Engineer: A tyrosine on an exposed strand marks this site on UDP-N-acetylglucosamine kinase from the Terrabacteria group. We start from an 80-residue minibinder.

The target sequence is MKNKGYEVQLALIATKPELSYLSTLIRYEELYILNPNQARATPKEHHDFIVNHLVDNTRQLEELAIFERIQIYQRDRSCVYDSKENTTSAAEVLQEYLFGKWSKVEEEMLKSGEERLKDLTNRNGC

The starting binder is QQQLKLLIIILFPEEFFEDEKDYPEDGYALLNVLLDSGSPRDQRIARRFKRKARKYYKKGELTPNIFVSLVKELVKEIME

Modelled complex:
């Protein structure tokens, strides 16, 4: 859609749900160090609600046909889907990256993040 | 002339927020809207969209239908 000189694009970050939730926990503990009164934890059920709807949200957005381009990136900012180069559905690719097989890099990120969270929790007296 | 690319990030990891003030306290990783050289008007529209989405998220009511409706509203208002 190109009106008033805007090009409308959709970008998604495909991260395994377990890594995403872990990031929310780490973020809480880091904010707690800086300002305990402003640190807030993401409720697990709220995170899971978003995860359970993300593919459907993307499918519905894709069906609107208002985006000039749809791209999906991983956490390392590598692009794994580009609607200008792919004929498959963005929602289907997103589902594979969210719920499909884990790469060695993703497994290493989980282990490293769990160690980081443990360190932060011990520092904060949790 | 090209003024802006509207980037809607359907957020799933928090680490892609670039502005701490746009980081939602309880529902971070929802979304970010990037406006390349956007006017103050367009920036206000984007902030209102984010606020509406956060409100539904905090109530646990940010369903696909509501999310899509908010995105349509955002695009419509910016393109007016």
């Amino acid at each position: 859609m190109k009106n008033k000189g805007y090009e409308v694009q959709l970008a998604l970050i495909a991260t395994k749900p377990e890594l995403s939730y872990l990031s929310t926990l780490i973020r809480y503990e880091e904010l707690y160090i800086l300002n305990p009164n402003q640190a807030r934890a993401t409720p697990k059920e709220h995170h899971d609600f978003i995860v359970n709807h993300l593919v459907d949200n993307t499918r519905q957005l894709e069906e609107l046909a208002i985006f000039e381009r749809i791209q999906i990136y991983q956490r390392d900012r590598s692009c794994v889907y580009d609607s200008k180069e792919n004929t498959t559905s963005a929602a289907e690719v997103l589902q594979e990256y969210l719920f499909g097989k884990w790469s060695k890099v993703e497994e290493e990120m989980l282990k490293s993040g769990e160690e980081r969270l443990k360190d932060l929790t011990n520092r904060n007296g949790c | 002339q090209q003024q802006l690319k509207l980037l809607i990030i359907i957020l799933f990891p928090e680490e892609f927020f670039e502005d701490e003030k746009d980081y939602p306290e309880d529902g971070y990783a929802l979304l970010n809207v990037l406006l390349d050289s956007g006017s103050p008007r367009d920036q206000r529209i984007a902030r209102r969209f984010k606020r509406k989405a956060r409100k539904y998220y905090k109530k646990g009511e940010l369903t696909p239908n509501i999310f899509v409706s908010l995105v349509k509203e955002l695009v419509k208002e910016i393109m007016e």

How do they fit together?

Analyst: The structures and binding effects are all computed estimates that experiments would have to confirm. The binder's first strand pairs with the target strand running from that tyrosine, Tyr6, to Ile13. The following loop reaches target Arg27, Arg75 and Arg77, while the binder's second helix lies against target Leu61 and Leu64.

Engineer: What does Y23W do in that loop?

Analyst: It is predicted to bind worse. Binder Tyr23 rests against target Arg27, whereas tryptophan finds no lasting partner, and the binder repositions. The larger ring may not fit there.

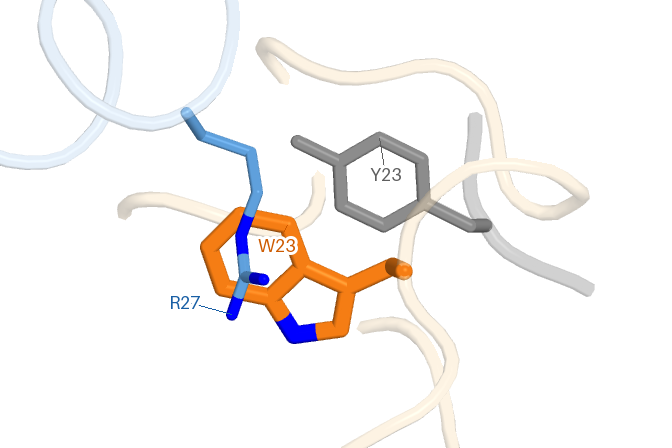
Y23W near target Arg27, with the old side chain gray, the new one orange and target residues blue. In every panel, a dashed line is a polar contact in that particular model; the text goes by what most predictions agree on, which may be fewer bonds.

Engineer: And F16Q with D42M?

Analyst: Computed binding falls sharply. Originally, binder Phe16 touches target Ile13 and Arg77, and binder Asp42 hydrogen-bonds to target Tyr6. Methionine cannot replace that bond, but the mutant has no reliable placement, so the cause is uncertain.

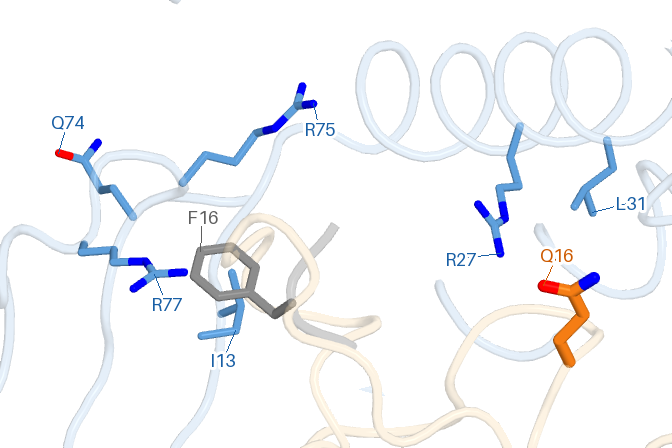
F16Q overlaid on the earlier pose, near target Ile13, Arg75 and Arg77.

Engineer: What about L4F and D26E?

Analyst: They are predicted to be very damaging. Binder Leu4 contacts target Tyr6 and pairs with the backbone of target Glu7; phenylalanine instead meets target Lys2 and Gly5. Binder position 26 loses its faint loop contacts. Backbone bonds to target Gln9 and Ala11 disappear, suggesting disrupted strand pairing.

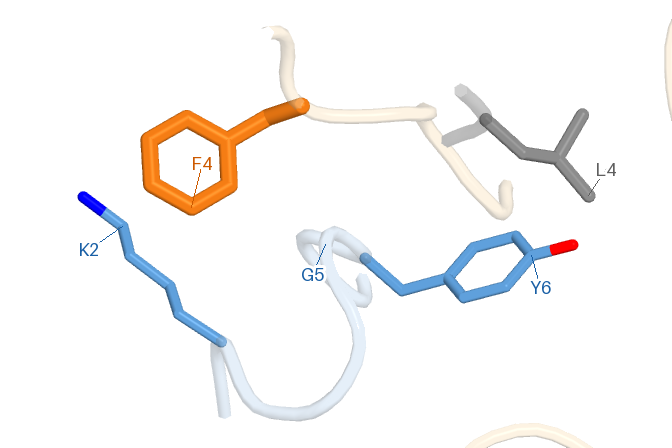
L4F beside target Lys2, Gly5 and Tyr6.

Engineer: Suppose we combine L6M, E15P and F16E.

Analyst: Computed binding is about unchanged. Binder Met6 leans on target Gln9 as the strand pairing rearranges. Binder Pro15 trades the salt bridge to target Arg75 for contact with target Ser23 and Thr24, while binder Glu16 only grazes target Arg77. Gains and losses may cancel.

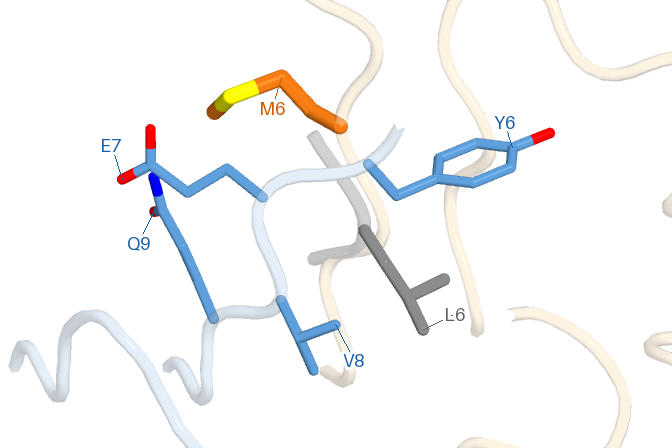
L6M along target Tyr6 through Gln9.

Engineer: How does V68T fare in the second helix?

Analyst: Computed binding goes down. Binder Val68 sits against target Gln60, Leu61 and Leu64. Threonine gains a hydrogen bond to that glutamine but loses the contact with Leu61. A hydroxyl seems a poor replacement for a methyl beside these leucines.

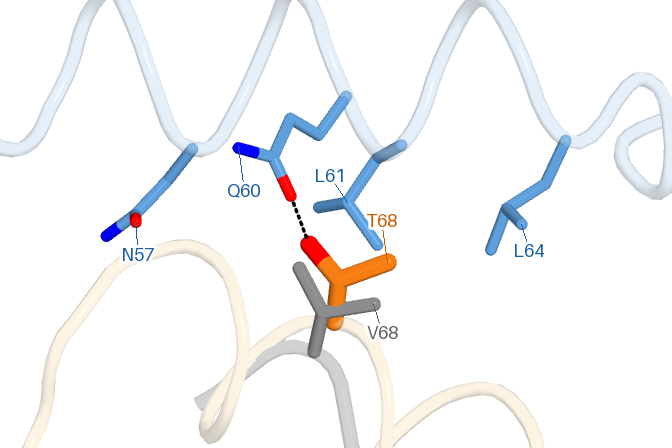
V68T among target Gln60, Leu61 and Leu64.

Engineer: What happens with E14P, E15P and M79N?

Analyst: They are predicted to be tolerated. The prolines remove salt bridges to target Arg27 and Arg75, with binder Pro15 settling against target Ser23 and Thr24. At the binder's tail, Asn79 swaps methionine's packing for a hydrogen bond to the backbone of target Tyr6. Those salt bridges appear dispensable in this shifted arrangement.

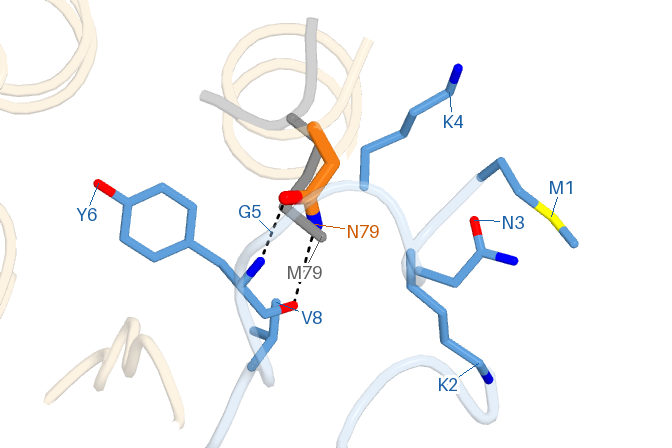
M79N near target Met1, Asn3 and Tyr6.

Engineer: And F12Y, E20W and F67Y together?

Analyst: That mutant is predicted to bind much worse. Binder Tyr12 gains contact with target Ile13, and binder position 20 loses a faint one with target Arg27. Binder Phe67 lies against target Asn57 and Leu61, but tyrosine holds neither. Its hydroxyl may be unwelcome there, though any of the substitutions could be responsible.

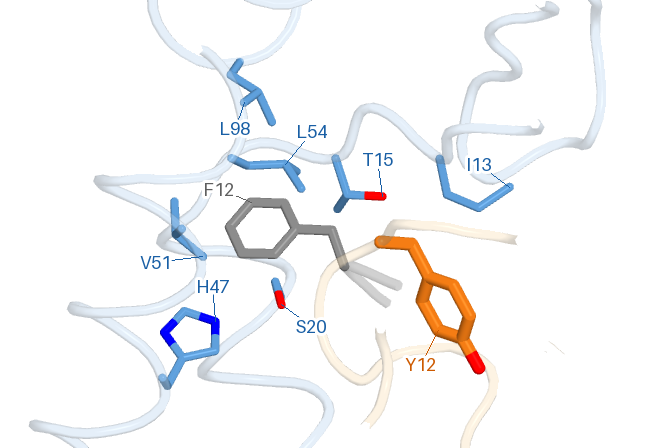
F12Y near target Ile13, Thr15 and His47.

Engineer: How about L4M, E15Q and L62A?

Analyst: This mutant is predicted to bind better and becomes the working design. Binder Met4 reaches target Val8 as well as Tyr6, and its backbone now pairs with target Gln9 too. Binder Gln15 exchanges the salt bridge for a backbone hydrogen bond with target Arg77. Binder Ala62 nestles against target Phe49, which leucine only brushes, perhaps because a smaller side chain allows a closer approach. The credit cannot be divided.

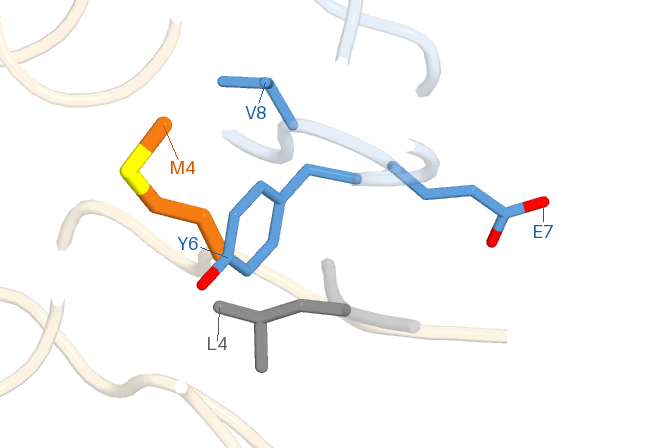
L4M beside target Tyr6, Glu7 and Val8.

Engineer: What do I9V, N65Q and K72L do to it?

Analyst: Computed binding drops steeply. Binder position 9 makes only marginal contact either way, and binder Leu72 meets target Leu64 just as lysine does. Lengthening binder Asn65 to glutamine loses its hydrogen bond to target Gln60, and binder Ala62 leaves target Phe49. That stretch may depend on precise spacing.

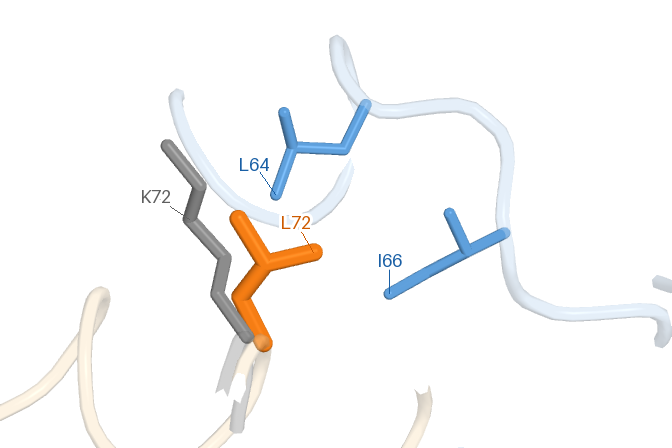
K72L near target Leu64 and Ile66.

Engineer: And L6M with E14L and E25L?

Analyst: The combination is predicted to be damaging. Binder Leu14 gains contact with target Ser20, while binder Leu25 stays peripheral. Binder position 6 gives up backbone bonds to target Gln9 and Ala11, keeping just a contact with that glutamine. The altered strand pairing may outweigh the new loop contact.

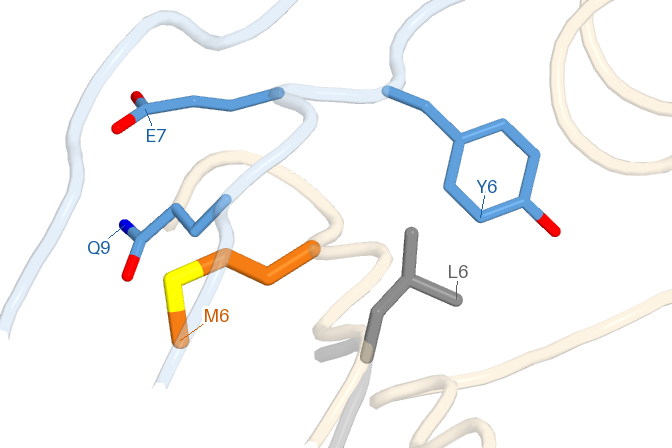
L6M beside target Tyr6, Glu7 and Gln9.

Engineer: What if L11G removes a side chain just after the strand?

Analyst: Computed binding goes up, and this becomes the working design. Binder Leu11 contacts target Ser20 and His47, while glycine merely skims target Ile13. However, binder Ile9 now meets target Ile13, and binder Phe12 reaches target Ser20. Glycine's small size and flexibility probably let its neighbors settle.

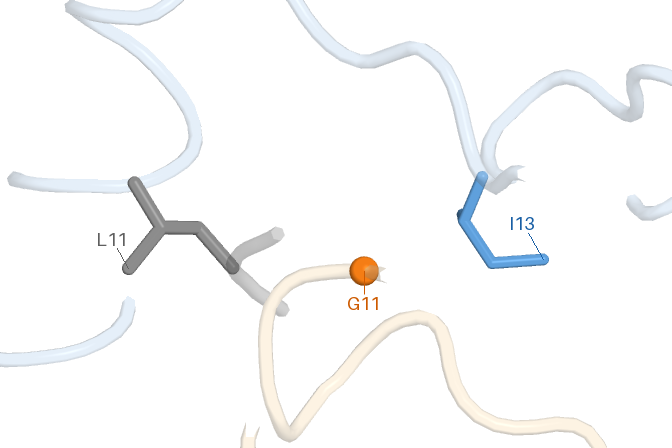
L11G beside target Ile13.

Engineer: What comes of L7F and R41K?

Analyst: The pair is predicted to bind far worse. Binder Phe7 touches target Gln9 as leucine does, and binder Lys41 lacks arginine's close approach to the like-charged target Lys4. Neither explains the drop, although contacts with target His47, Phe49 and Leu54 are lost elsewhere.

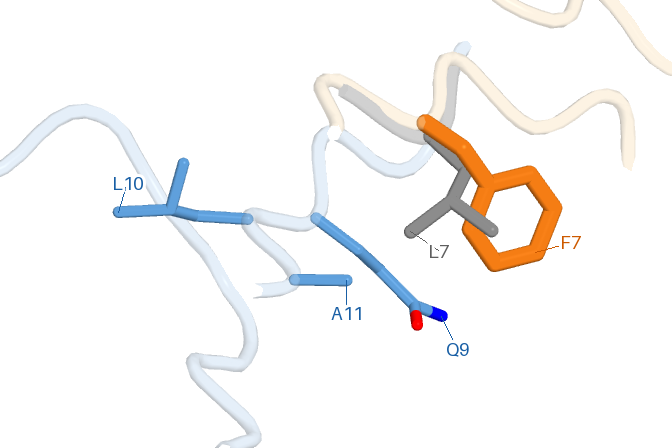
L7F next to target Gln9, Leu10 and Ala11.

Engineer: And L6M paired with Q15P?

Analyst: They are predicted to be advantageous, and both enter the working design. Binder Met6 preserves leucine's contacts with target Tyr6 and Val8 and its backbone bonds. Binder Pro15 lets go of target Arg75, while binder Phe17 gains target Ala11 and binder Tyr57 hydrogen-bonds to target His47. Proline may help shape the loop, but both substitutions also occur in mutants without a predicted gain, so context seems to matter.

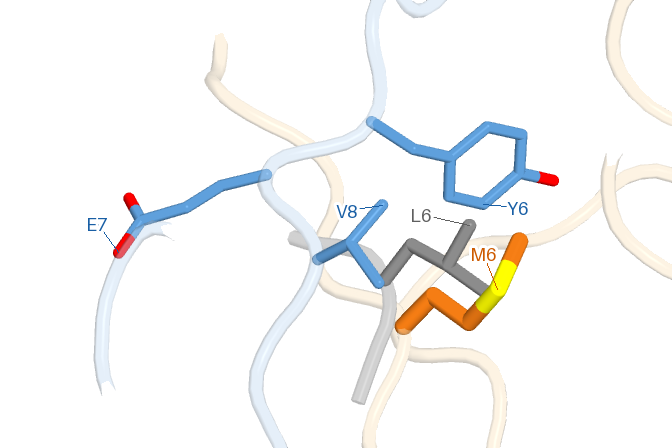
L6M against target Tyr6, Glu7 and Val8.

Engineer: What does F16E do alone?

Analyst: It is predicted to be tolerated. Binder Phe16 touches target Ile13, Tyr73, Arg75 and Arg77, and glutamate keeps none of these contacts. Binder Phe12 picks up target His47 and Val51, which may compensate. A well-connected residue is not necessarily essential.

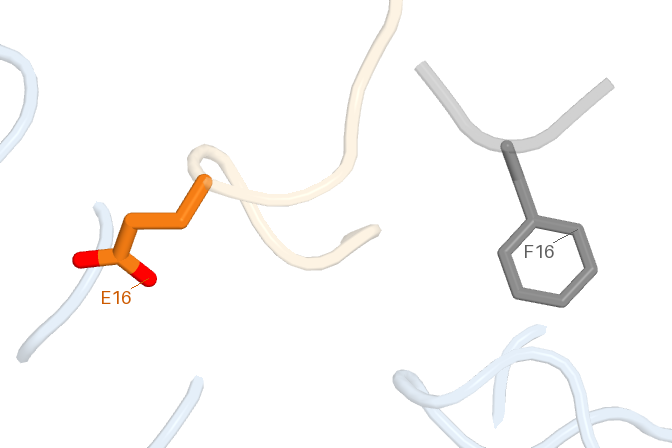
F16E, with no target residue close enough to be drawn.

Engineer: How do M4L and V68L fare?

Analyst: Computed binding goes down a long way. Binder Leu4 still touches target Tyr6 but loses methionine's backbone bond to target Gly5. Binder Leu68 reaches target Leu64 but loses valine's backbone bond and packing with target Asn57. Extra bulk may displace the helix, though neither substitution is isolated.

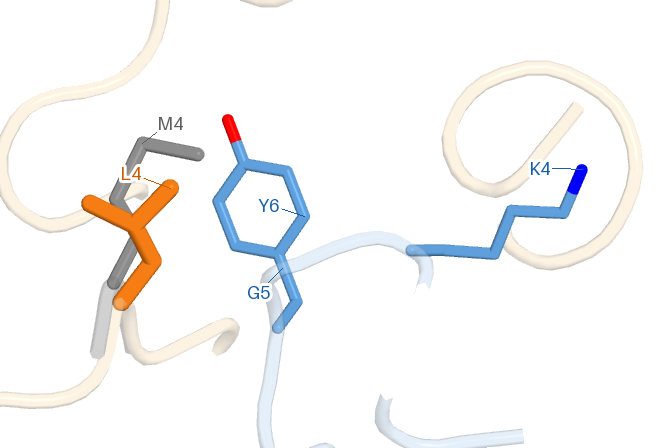
M4L near target Lys4, Gly5 and Tyr6.

Engineer: What about M4K, F16E and N65D?

Analyst: This mutant is predicted to bind worse. Binder Glu16 forms a salt bridge with target Arg77, but binder Lys4 loses the hold on target Gly5, and binder Asp65 loses the hydrogen bond to target Gln60. Since F16E alone is about neutral, the other substitutions are likelier causes.

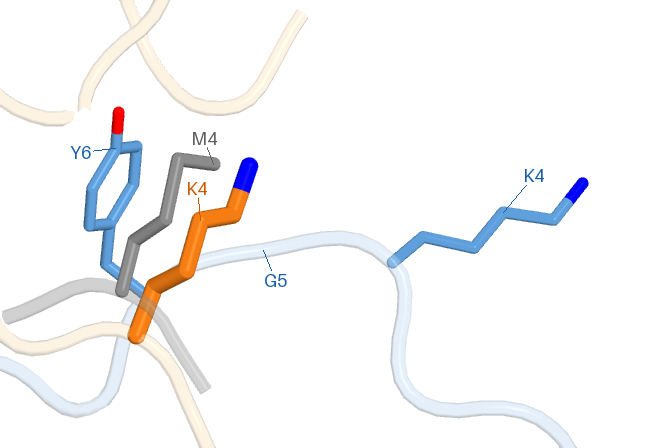
M4K near target Lys4, Gly5 and Tyr6.

Engineer: And P64I, just before the second helix?

Analyst: It is predicted to be severely damaging. Binder Pro64 fits against target Phe49 and His53 and makes a backbone hydrogen bond with target Asn57. Isoleucine keeps only His53 of these, moving toward target Asp56 and Gln60, and binder contacts with target His46 and His47 are lost. Proline's compact, rigid ring probably organizes this stretch.

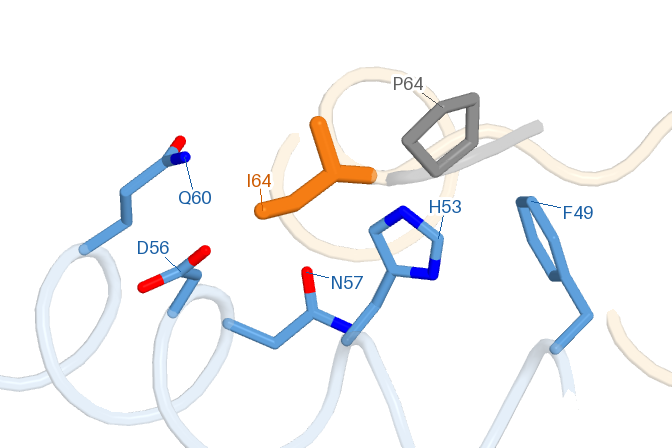
P64I among target Phe49, His53, Asp56, Asn57 and Gln60.

Engineer: What happens with F17Y, D42R and V71L?

Analyst: Computed binding falls heavily. In the working design, binder Phe17 meets target Ala11, Ile13 and Tyr73, binder Asp42 bonds to target Tyr6, and binder Val71 touches target Leu61. All become larger, and crowding is possible, but the mutant cannot be placed reliably enough to tell.

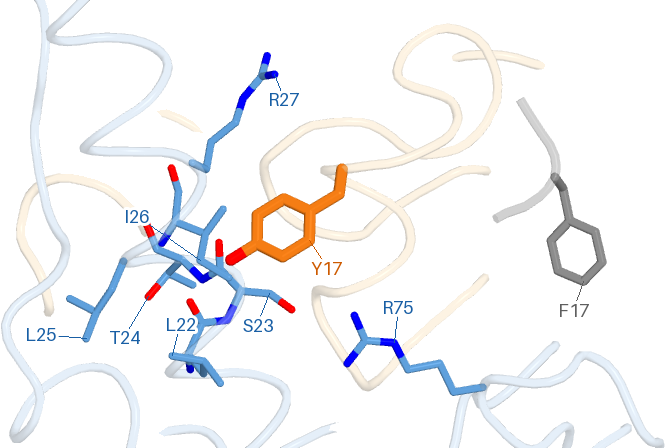
F17Y overlaid on the earlier pose, near target Thr24, Arg27 and Arg75.

Engineer: Which design is best overall?

Analyst: The one carrying L4M, L6M, L11G, E15P and L62A. It is predicted to bind far better than the start, with a confidently modelled interface.

Its sequence is QQQMKMLIIIGFPEPFFEDEKDYPEDGYALLNVLLDSGSPRDQRIARRFKRKARKYYKKGEATPNIFVSLVKELVKEIME

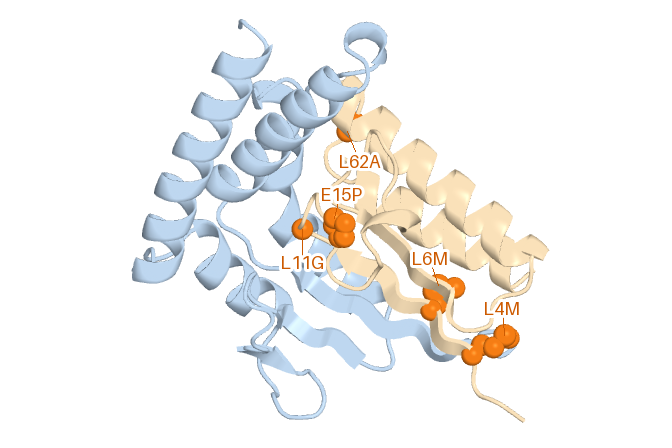
The final complex, with the target pale blue, the binder pale orange and side chains that differ from the start as orange spheres.

Engineer: So what does this target want from a binder?

Analyst: The predictions favor a strand whose backbone pairs along target Gly5 to Ile13, with methionines at binder positions 4 and 6 beside target Tyr6, and binder Ile8 and Ile10 against target Leu10. The following loop does well with Gly11, Pro15 and Tyr23, while binder position 16 accepts glutamate.

Along the target's helix, they favor compact shapes: binder Ala62 and Pro64 against target Phe49, and nonpolar binder Phe67, Val68 and Val71 along target Leu54 to Leu61. Binder Asn65 and Asp42 supply hydrogen bonds to target Gln60 and Tyr6, and are worth keeping, though neither is changed alone.

The clearest things to avoid in the binder are tryptophan at 23, isoleucine at 64 and threonine at 68. More tentatively, the predictions discourage aromatic bulk at strand positions 4 and 7, and trading backbone hydrogen bonds for extra side-chain contact.